Editing a nanobody against a DUF2190 domain protein

The target, a DUF2190 domain-containing protein from Pseudomonadota: MANPGFIKTYDAGAAITPYTIVKFTGTDFQVIPAAAVGDSLAGVTTEIASNSGERVDVVHSGCAYVQAGGTIAAGDPITTNASGQAVKAAPASGANNNCIGRARQSAVSGDVFEVLLDFFTLQG

The starting nanobody: QVQLQESGGGLVQAGGSLRLSCAASGRTSSIKWMGWFRQAPGKEREFVTAISMKYDLRNYADSVKGRFTISRDNAKNTAYLQMNSLKPEDTAVYYCAGSRRLGPFREEDYDYWGQGTQVTVSS

The predicted pose of the binder on its target:
Amino acid sequence: MANPGFIKTYDAGAAITPYTIVKFTGTDFQVIPAAAVGDSLAGVTTEIASNSGERVDVVHSGCAYVQAGGTIAAGDPITTNASGQAVKAAPASGANNNCIGRARQSAVSGDVFEVLLDFFTLQG
Amino acid sequence: QVQLQESGGGLVQAGGSLRLSCAASGRTSSIKWMGWFRQAPGKEREFVTAISMKYDLRNYADSVKGRFTISRDNAKNTAYLQMNSLKPEDTAVYYCAGSRRLGPFREEDYDYWGQGTQVTVSS
């Protein structure tokens, strides 16, 4: 089972589904779903969906559940797709993918699975 | 008040299949996730799988991944567990559970419980 470490509350700048990778917007204490591998990734939301303007909890450390947006193997470096879902990071030569950590288990699209959060940038 | 009723348990040979159903009645709109737990003799009850009643999201225990499929029919307030490629190790009482909360992967996250249905897999 996931064992989250540090959780903080933010303002949701858009609607956010459960277990979504979120990014900082540049507005103090605000996050929205991440959409690109270069985004300033903040962490993963919890099981609670939020509407725009509501408060949202973001898991920053430890193990977190996240929704998969593709096929993932245990140990894969994890970044975001366009919908804030976890996908395997596969940066093109010389490109950077910001990663939230590594998969603790395999998954396919639609699965909720564990990631060990440990933010890093992966260069192709 | 929510009541959960399992059905579909029974005896099956190893390699076989069974389909369990869990019908929810009462104040079912409070259920955010439905799931299945199982308890083999002499062991602690363990998580098997769960499905979100609103989103296209589900979770499977590693021991059943690839063999079991959870689904739902919201019009009937029913969750289904299709169990394929059954092994003797799958022998257990299977409990349907419902959660008002949104952390559906631990026993303590579930508020409503069925009485259980026996699944026995012979070798």

The site combines target strands carrying Y65, Q67 and G110 to V112 with loops at T17 to Y19, E47 to A49 and Q105 to S109. Numbering is sequential along each chain, not an antibody scheme. All structures and outcomes here are model predictions, untested by experiment. Each trial edits the parent, meaning the best design so far.

1. Q: Quick sanity check on Y55A with F105V: gain, loss, or wash? A: A predicted loss, so the parent stays. Binder Y55 in CDR2 rests on target T17, P18 and A49, while F105 in CDR3 meets target Y19, Y65 and V112. Shrinking both rings plausibly removes too much contact surface, and the variant has no reliable placement.

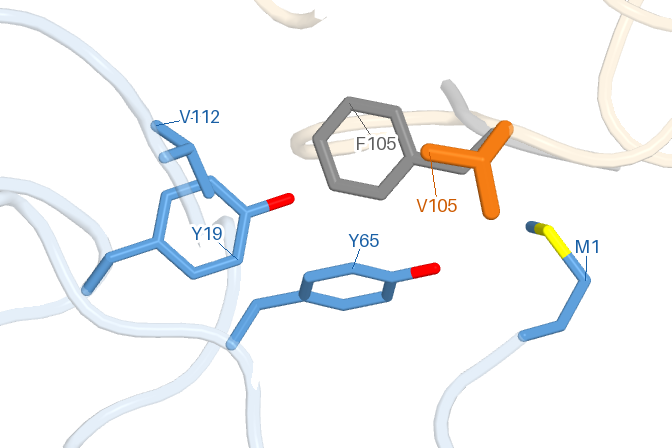
F105V overlaid on the parent's pose near target Y19, Y65 and V112, with the old side chain gray, the new one orange and target residues blue. Dashes in these pictures mark polar contacts in a single prediction; the description keeps to bonds found in a majority of the models.

2. Q: Does R58Y with R106Q sacrifice binding strength? A: Yes, predicted strength drops, and both edits are discarded. Binder R58 in CDR2 forms backbone-to-backbone hydrogen bonds with target G110 and V112, and R106 in CDR3 touches target M1. Tyrosine could make the same backbone bonds, so these contacts don't readily explain why the pose becomes uncertain.

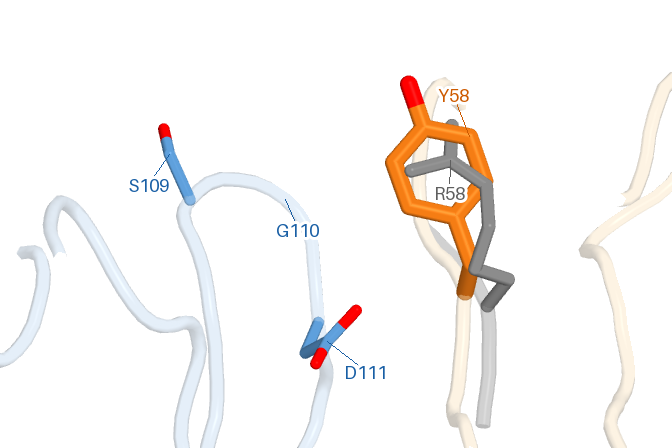
R58Y beside target S109, G110 and D111.

3. Q: What happens to binding in the R58K, G103S variant? A: It likely goes down, leaving the parent in place. Lysine keeps the charge at binder position 58 but lacks arginine's flat, hydrogen-bonding tip. Binder G103 in CDR3 grazes target Y19 and E47, and serine may restrict that loop. Either could account for the unsettled pose.

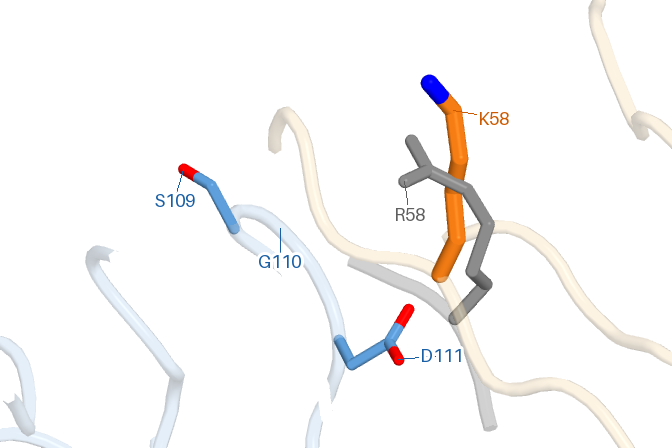
R58K beside target S109, G110 and D111.

4. Q: Could you say whether Y55R with R58S is favourable for binding? A: No, it is predicted to be unfavourable and is dropped. A flexible, charged chain replaces the ring against target P18, while the residue along the target strand loses its length and charge. The model finds no convincing fit.

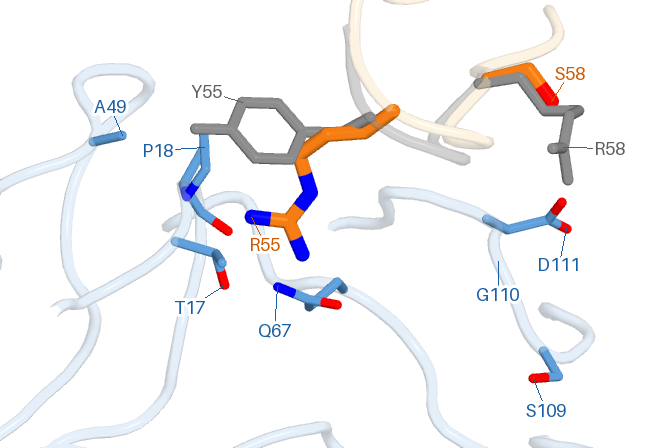
Y55R and R58S overlaid on the parent's pose, near target T17, P18, A49 and S109 to D111.

5. Q: Would S52F with R58K hurt how this binder sticks? A: Yes, it's predicted to hurt, so neither edit is kept. Binder S52 in CDR2 has no lasting target contact, and phenylalanine adds considerable bulk. The docking is again unclear. R58K recurs from trial 3, which casts suspicion on lysine without isolating it.

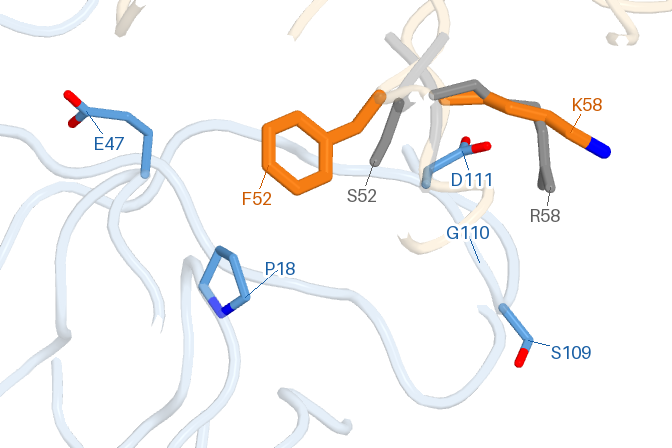
R58K and S52F near target P18, E47 and S109 to D111.

6. Q: Does binding rise after D56T with F105H? A: No, it falls in the prediction, and the parent stands. Binder D56 in CDR2 only brushes target G110. Histidine keeps a ring at 105, but a more polar one that may suit target Y19, Y65 and V112 less well. No dependable pose emerges to check this.

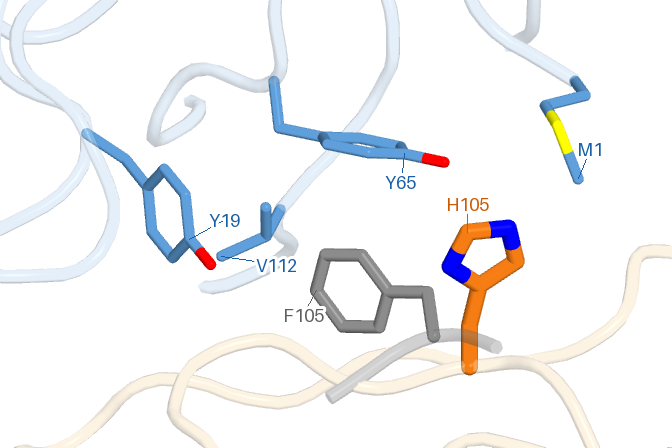
F105H among target M1, Y19, Y65 and V112.

7. Q: K32F with G103L: gain, loss, or wash? A: A modelled loss, also set aside. Binder K32 in CDR1 makes no regular target contact. Leucine at 103 may crowd target Y19 and E47 or distort CDR3, although the pose is too uncertain to tell.

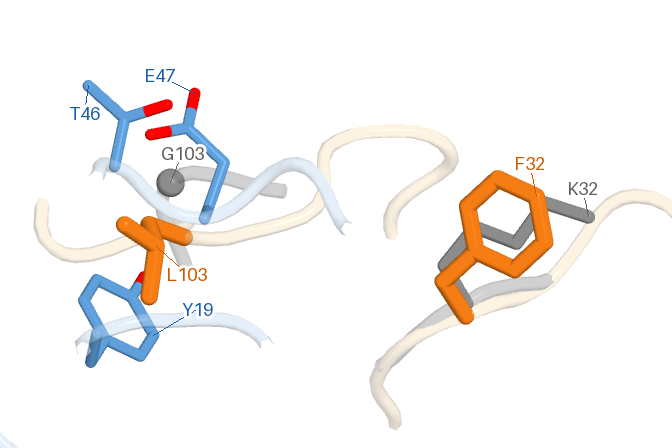
G103L and K32F overlaid on the parent's pose, near target Y19, T46 and E47.

8. Q: Does N59F with D109S sacrifice binding strength? A: No, predicted strength improves, and this becomes the parent. Binder position 59 in CDR2 trades a hydrogen bond to the target V112 backbone for ring contacts with target Y19, Y65 and V112, while binder F105 leaves V112. Binder R58 and framework K65 gain salt bridges to target D111, and R58 also bonds to the target S109 backbone. Binder position 109 in CDR3 has no steady contact before or after. Covering the hydrophobic patch is a plausible explanation, though the edits aren't tested separately.

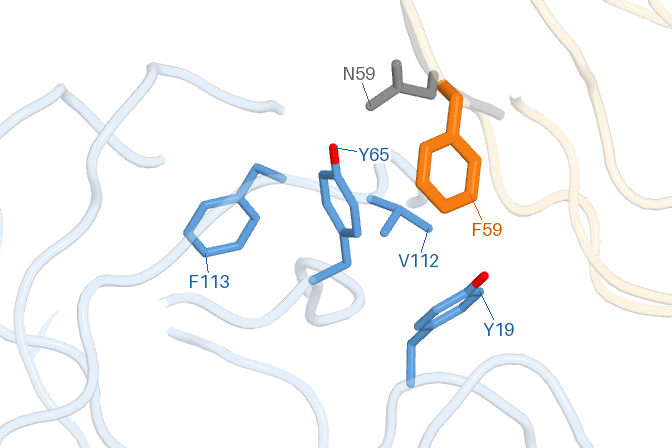
N59F beside target Y19, Y65, V112 and F113.

9. Q: What happens to binding with R58W and F105L? A: It likely goes down sharply, so the parent is retained. Tryptophan cannot reproduce binder R58's salt bridge to target D111, and leucine removes the aromatic ring against target Y65. The model can no longer place the nanobody with confidence.

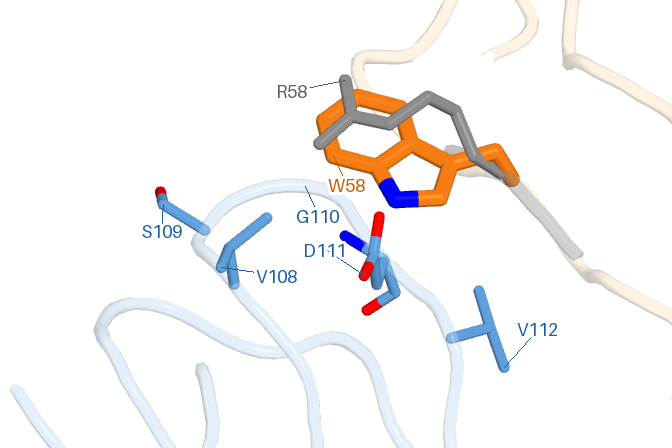
R58W overlaid on the parent's pose, near target V108 to V112.

10. Q: Is R58P with L102S a favourable change? A: No, it is strongly unfavourable in the model and goes no further. Proline lacks both the charge for target D111 and a backbone NH for pairing with the target strand. Serine gives up the greasy side chain that binder L102 in CDR3 lays against target E47 and I48. The pose is unresolved.

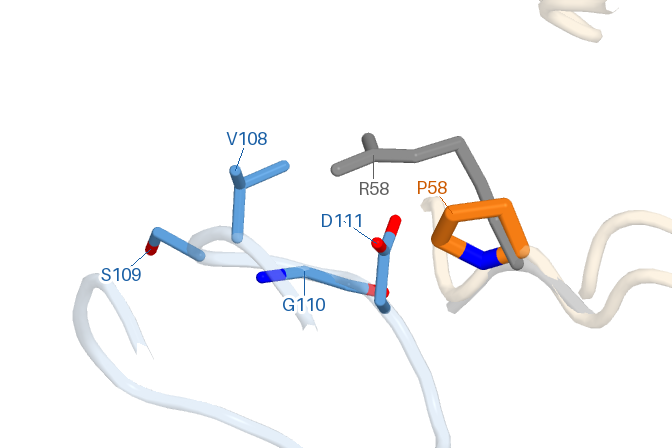
R58P overlaid on the parent's pose, near target V108 to D111.

11. Q: Would Y55W with L57T hurt how this binder sticks? A: Yes, it's predicted to hurt badly, and the parent is unchanged. Tryptophan may be too large against target T17, P18 and A49. Threonine is shorter and more polar than binder L57, which reaches from CDR2 to target Q67 and V112. No trustworthy arrangement appears.

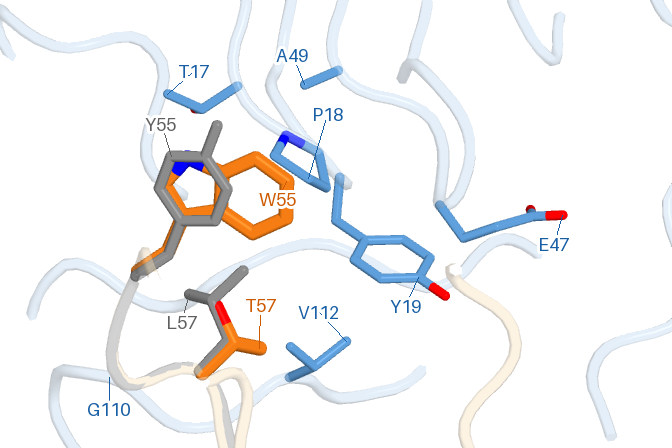
L57T and Y55W overlaid on the parent's pose, near target T17 to Y19, A49, G110 and V112.

12. Q: Does binding rise after I31T with S52H? A: Yes, it is predicted to rise, and both edits carry forward. Binder position 31 in CDR1 stays without a consistent contact. H52 now skims target P18, and binder L57 settles against that proline too. Better coverage of P18 may help, but these small changes only partly explain the gain.

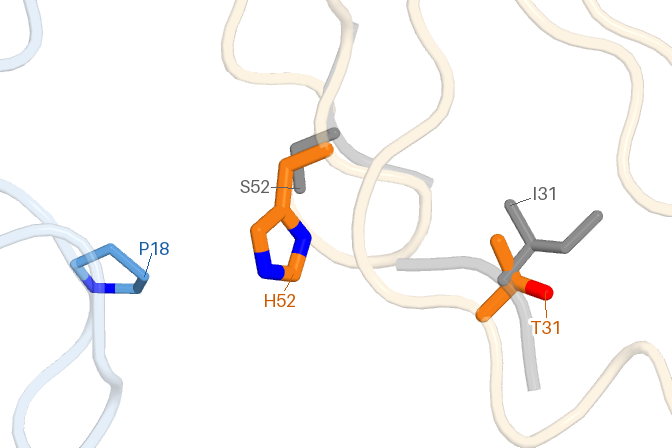
S52H and I31T, with target P18.

13. Q: F105V with R106K: gain, loss, or wash? A: A predicted wash, so the parent stays. Binder position 105 keeps target M1 but loses target Y65, and position 106 gives up its faint touch on M1. F105V was part of the loss in trial 1, so either Y55A mattered more there or binder F59 now makes this ring less necessary.

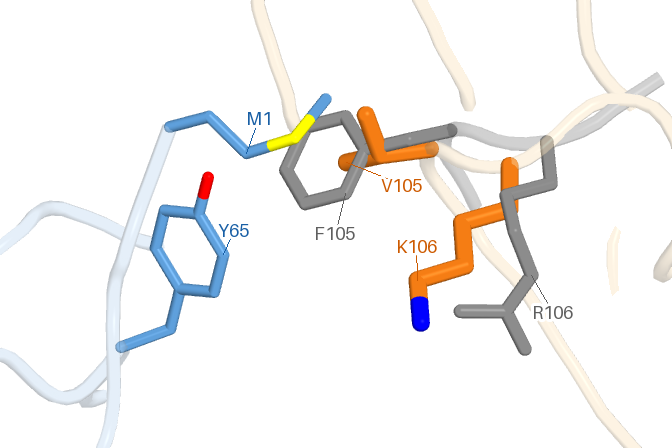
F105V and R106K near target M1 and Y65.

14. Q: Does D56G with F59I sacrifice binding strength? A: No, modelled strength improves, giving a new parent. Binder I59 keeps target Y65 and V112 but releases target Y19, and G56 brushes target G110 as aspartate did. Binder W33 in CDR1 now leans on target E47 and hydrogen-bonds to its backbone. A smaller side chain at 59 or a more flexible CDR2 may allow this closer approach.

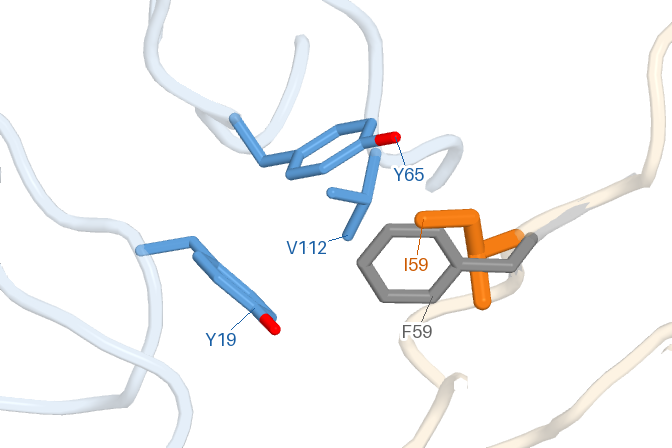
F59I beside target Y19, Y65 and V112.

15. Q: What happens to binding with Y55V and R58E? A: It likely drops steeply, and the edits are discarded. Valine removes the ring against target T17 and P18. Glutamate puts a negative charge where binder R58 pairs with target D111, so repulsion is a reasonable inference, though the binding geometry is left in doubt.

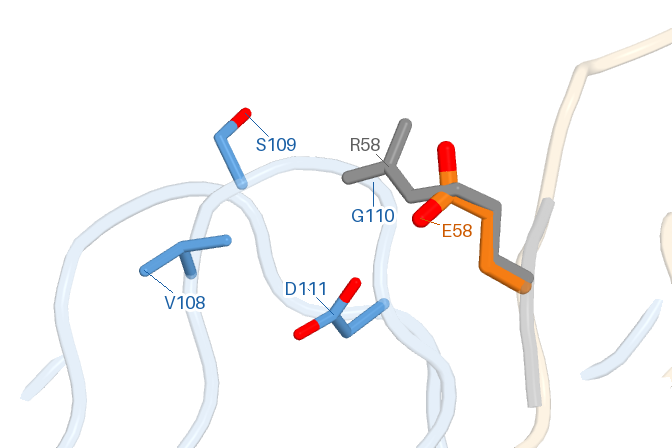
R58E overlaid on the parent's pose, near target V108 to D111.

The best design comes from trial 14 and carries I31T, S52H, D56G, N59I and D109S. It is predicted to bind far better than the start, with a confidently modelled interface.

Its sequence: QVQLQESGGGLVQAGGSLRLSCAASGRTSSTKWMGWFRQAPGKEREFVTAIHMKYGLRIYADSVKGRFTISRDNAKNTAYLQMNSLKPEDTAVYYCAGSRRLGPFREESYDYWGQGTQVTVSS

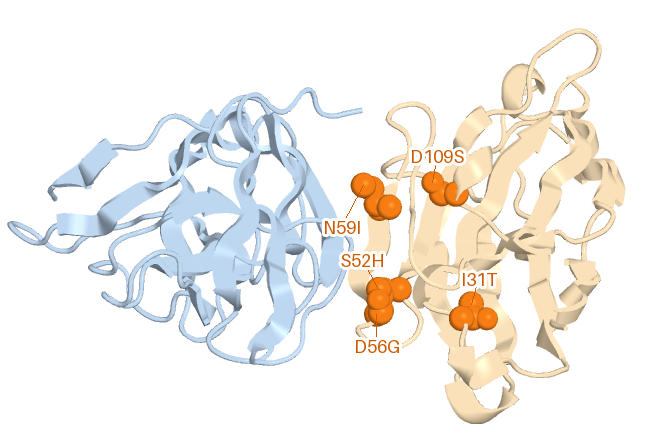
The final complex, with the target pale blue, the binder pale orange and side chains that differ from the start as orange spheres.

So what does this target want? The predictions favor a CDR2 whose backbone pairs with target G110 and V112, with positive charges from binder R58 and K65 meeting target D111. They favor a hydrophobic residue at binder position 59, here isoleucine, over target Y65 and V112, and binder Y55 and L57 around target P18. Binder W33 covers target Y19 and E47, while binder L102, P104 and F105 add nonpolar contacts with target I48, E47 and Y65, respectively. The ring at 105 looks negotiable in a later parent.

They argue against replacing binder R58 or Y55, or enlarging G103. Every such variant is predicted to bind worse, although each also carries a second edit that may share the blame.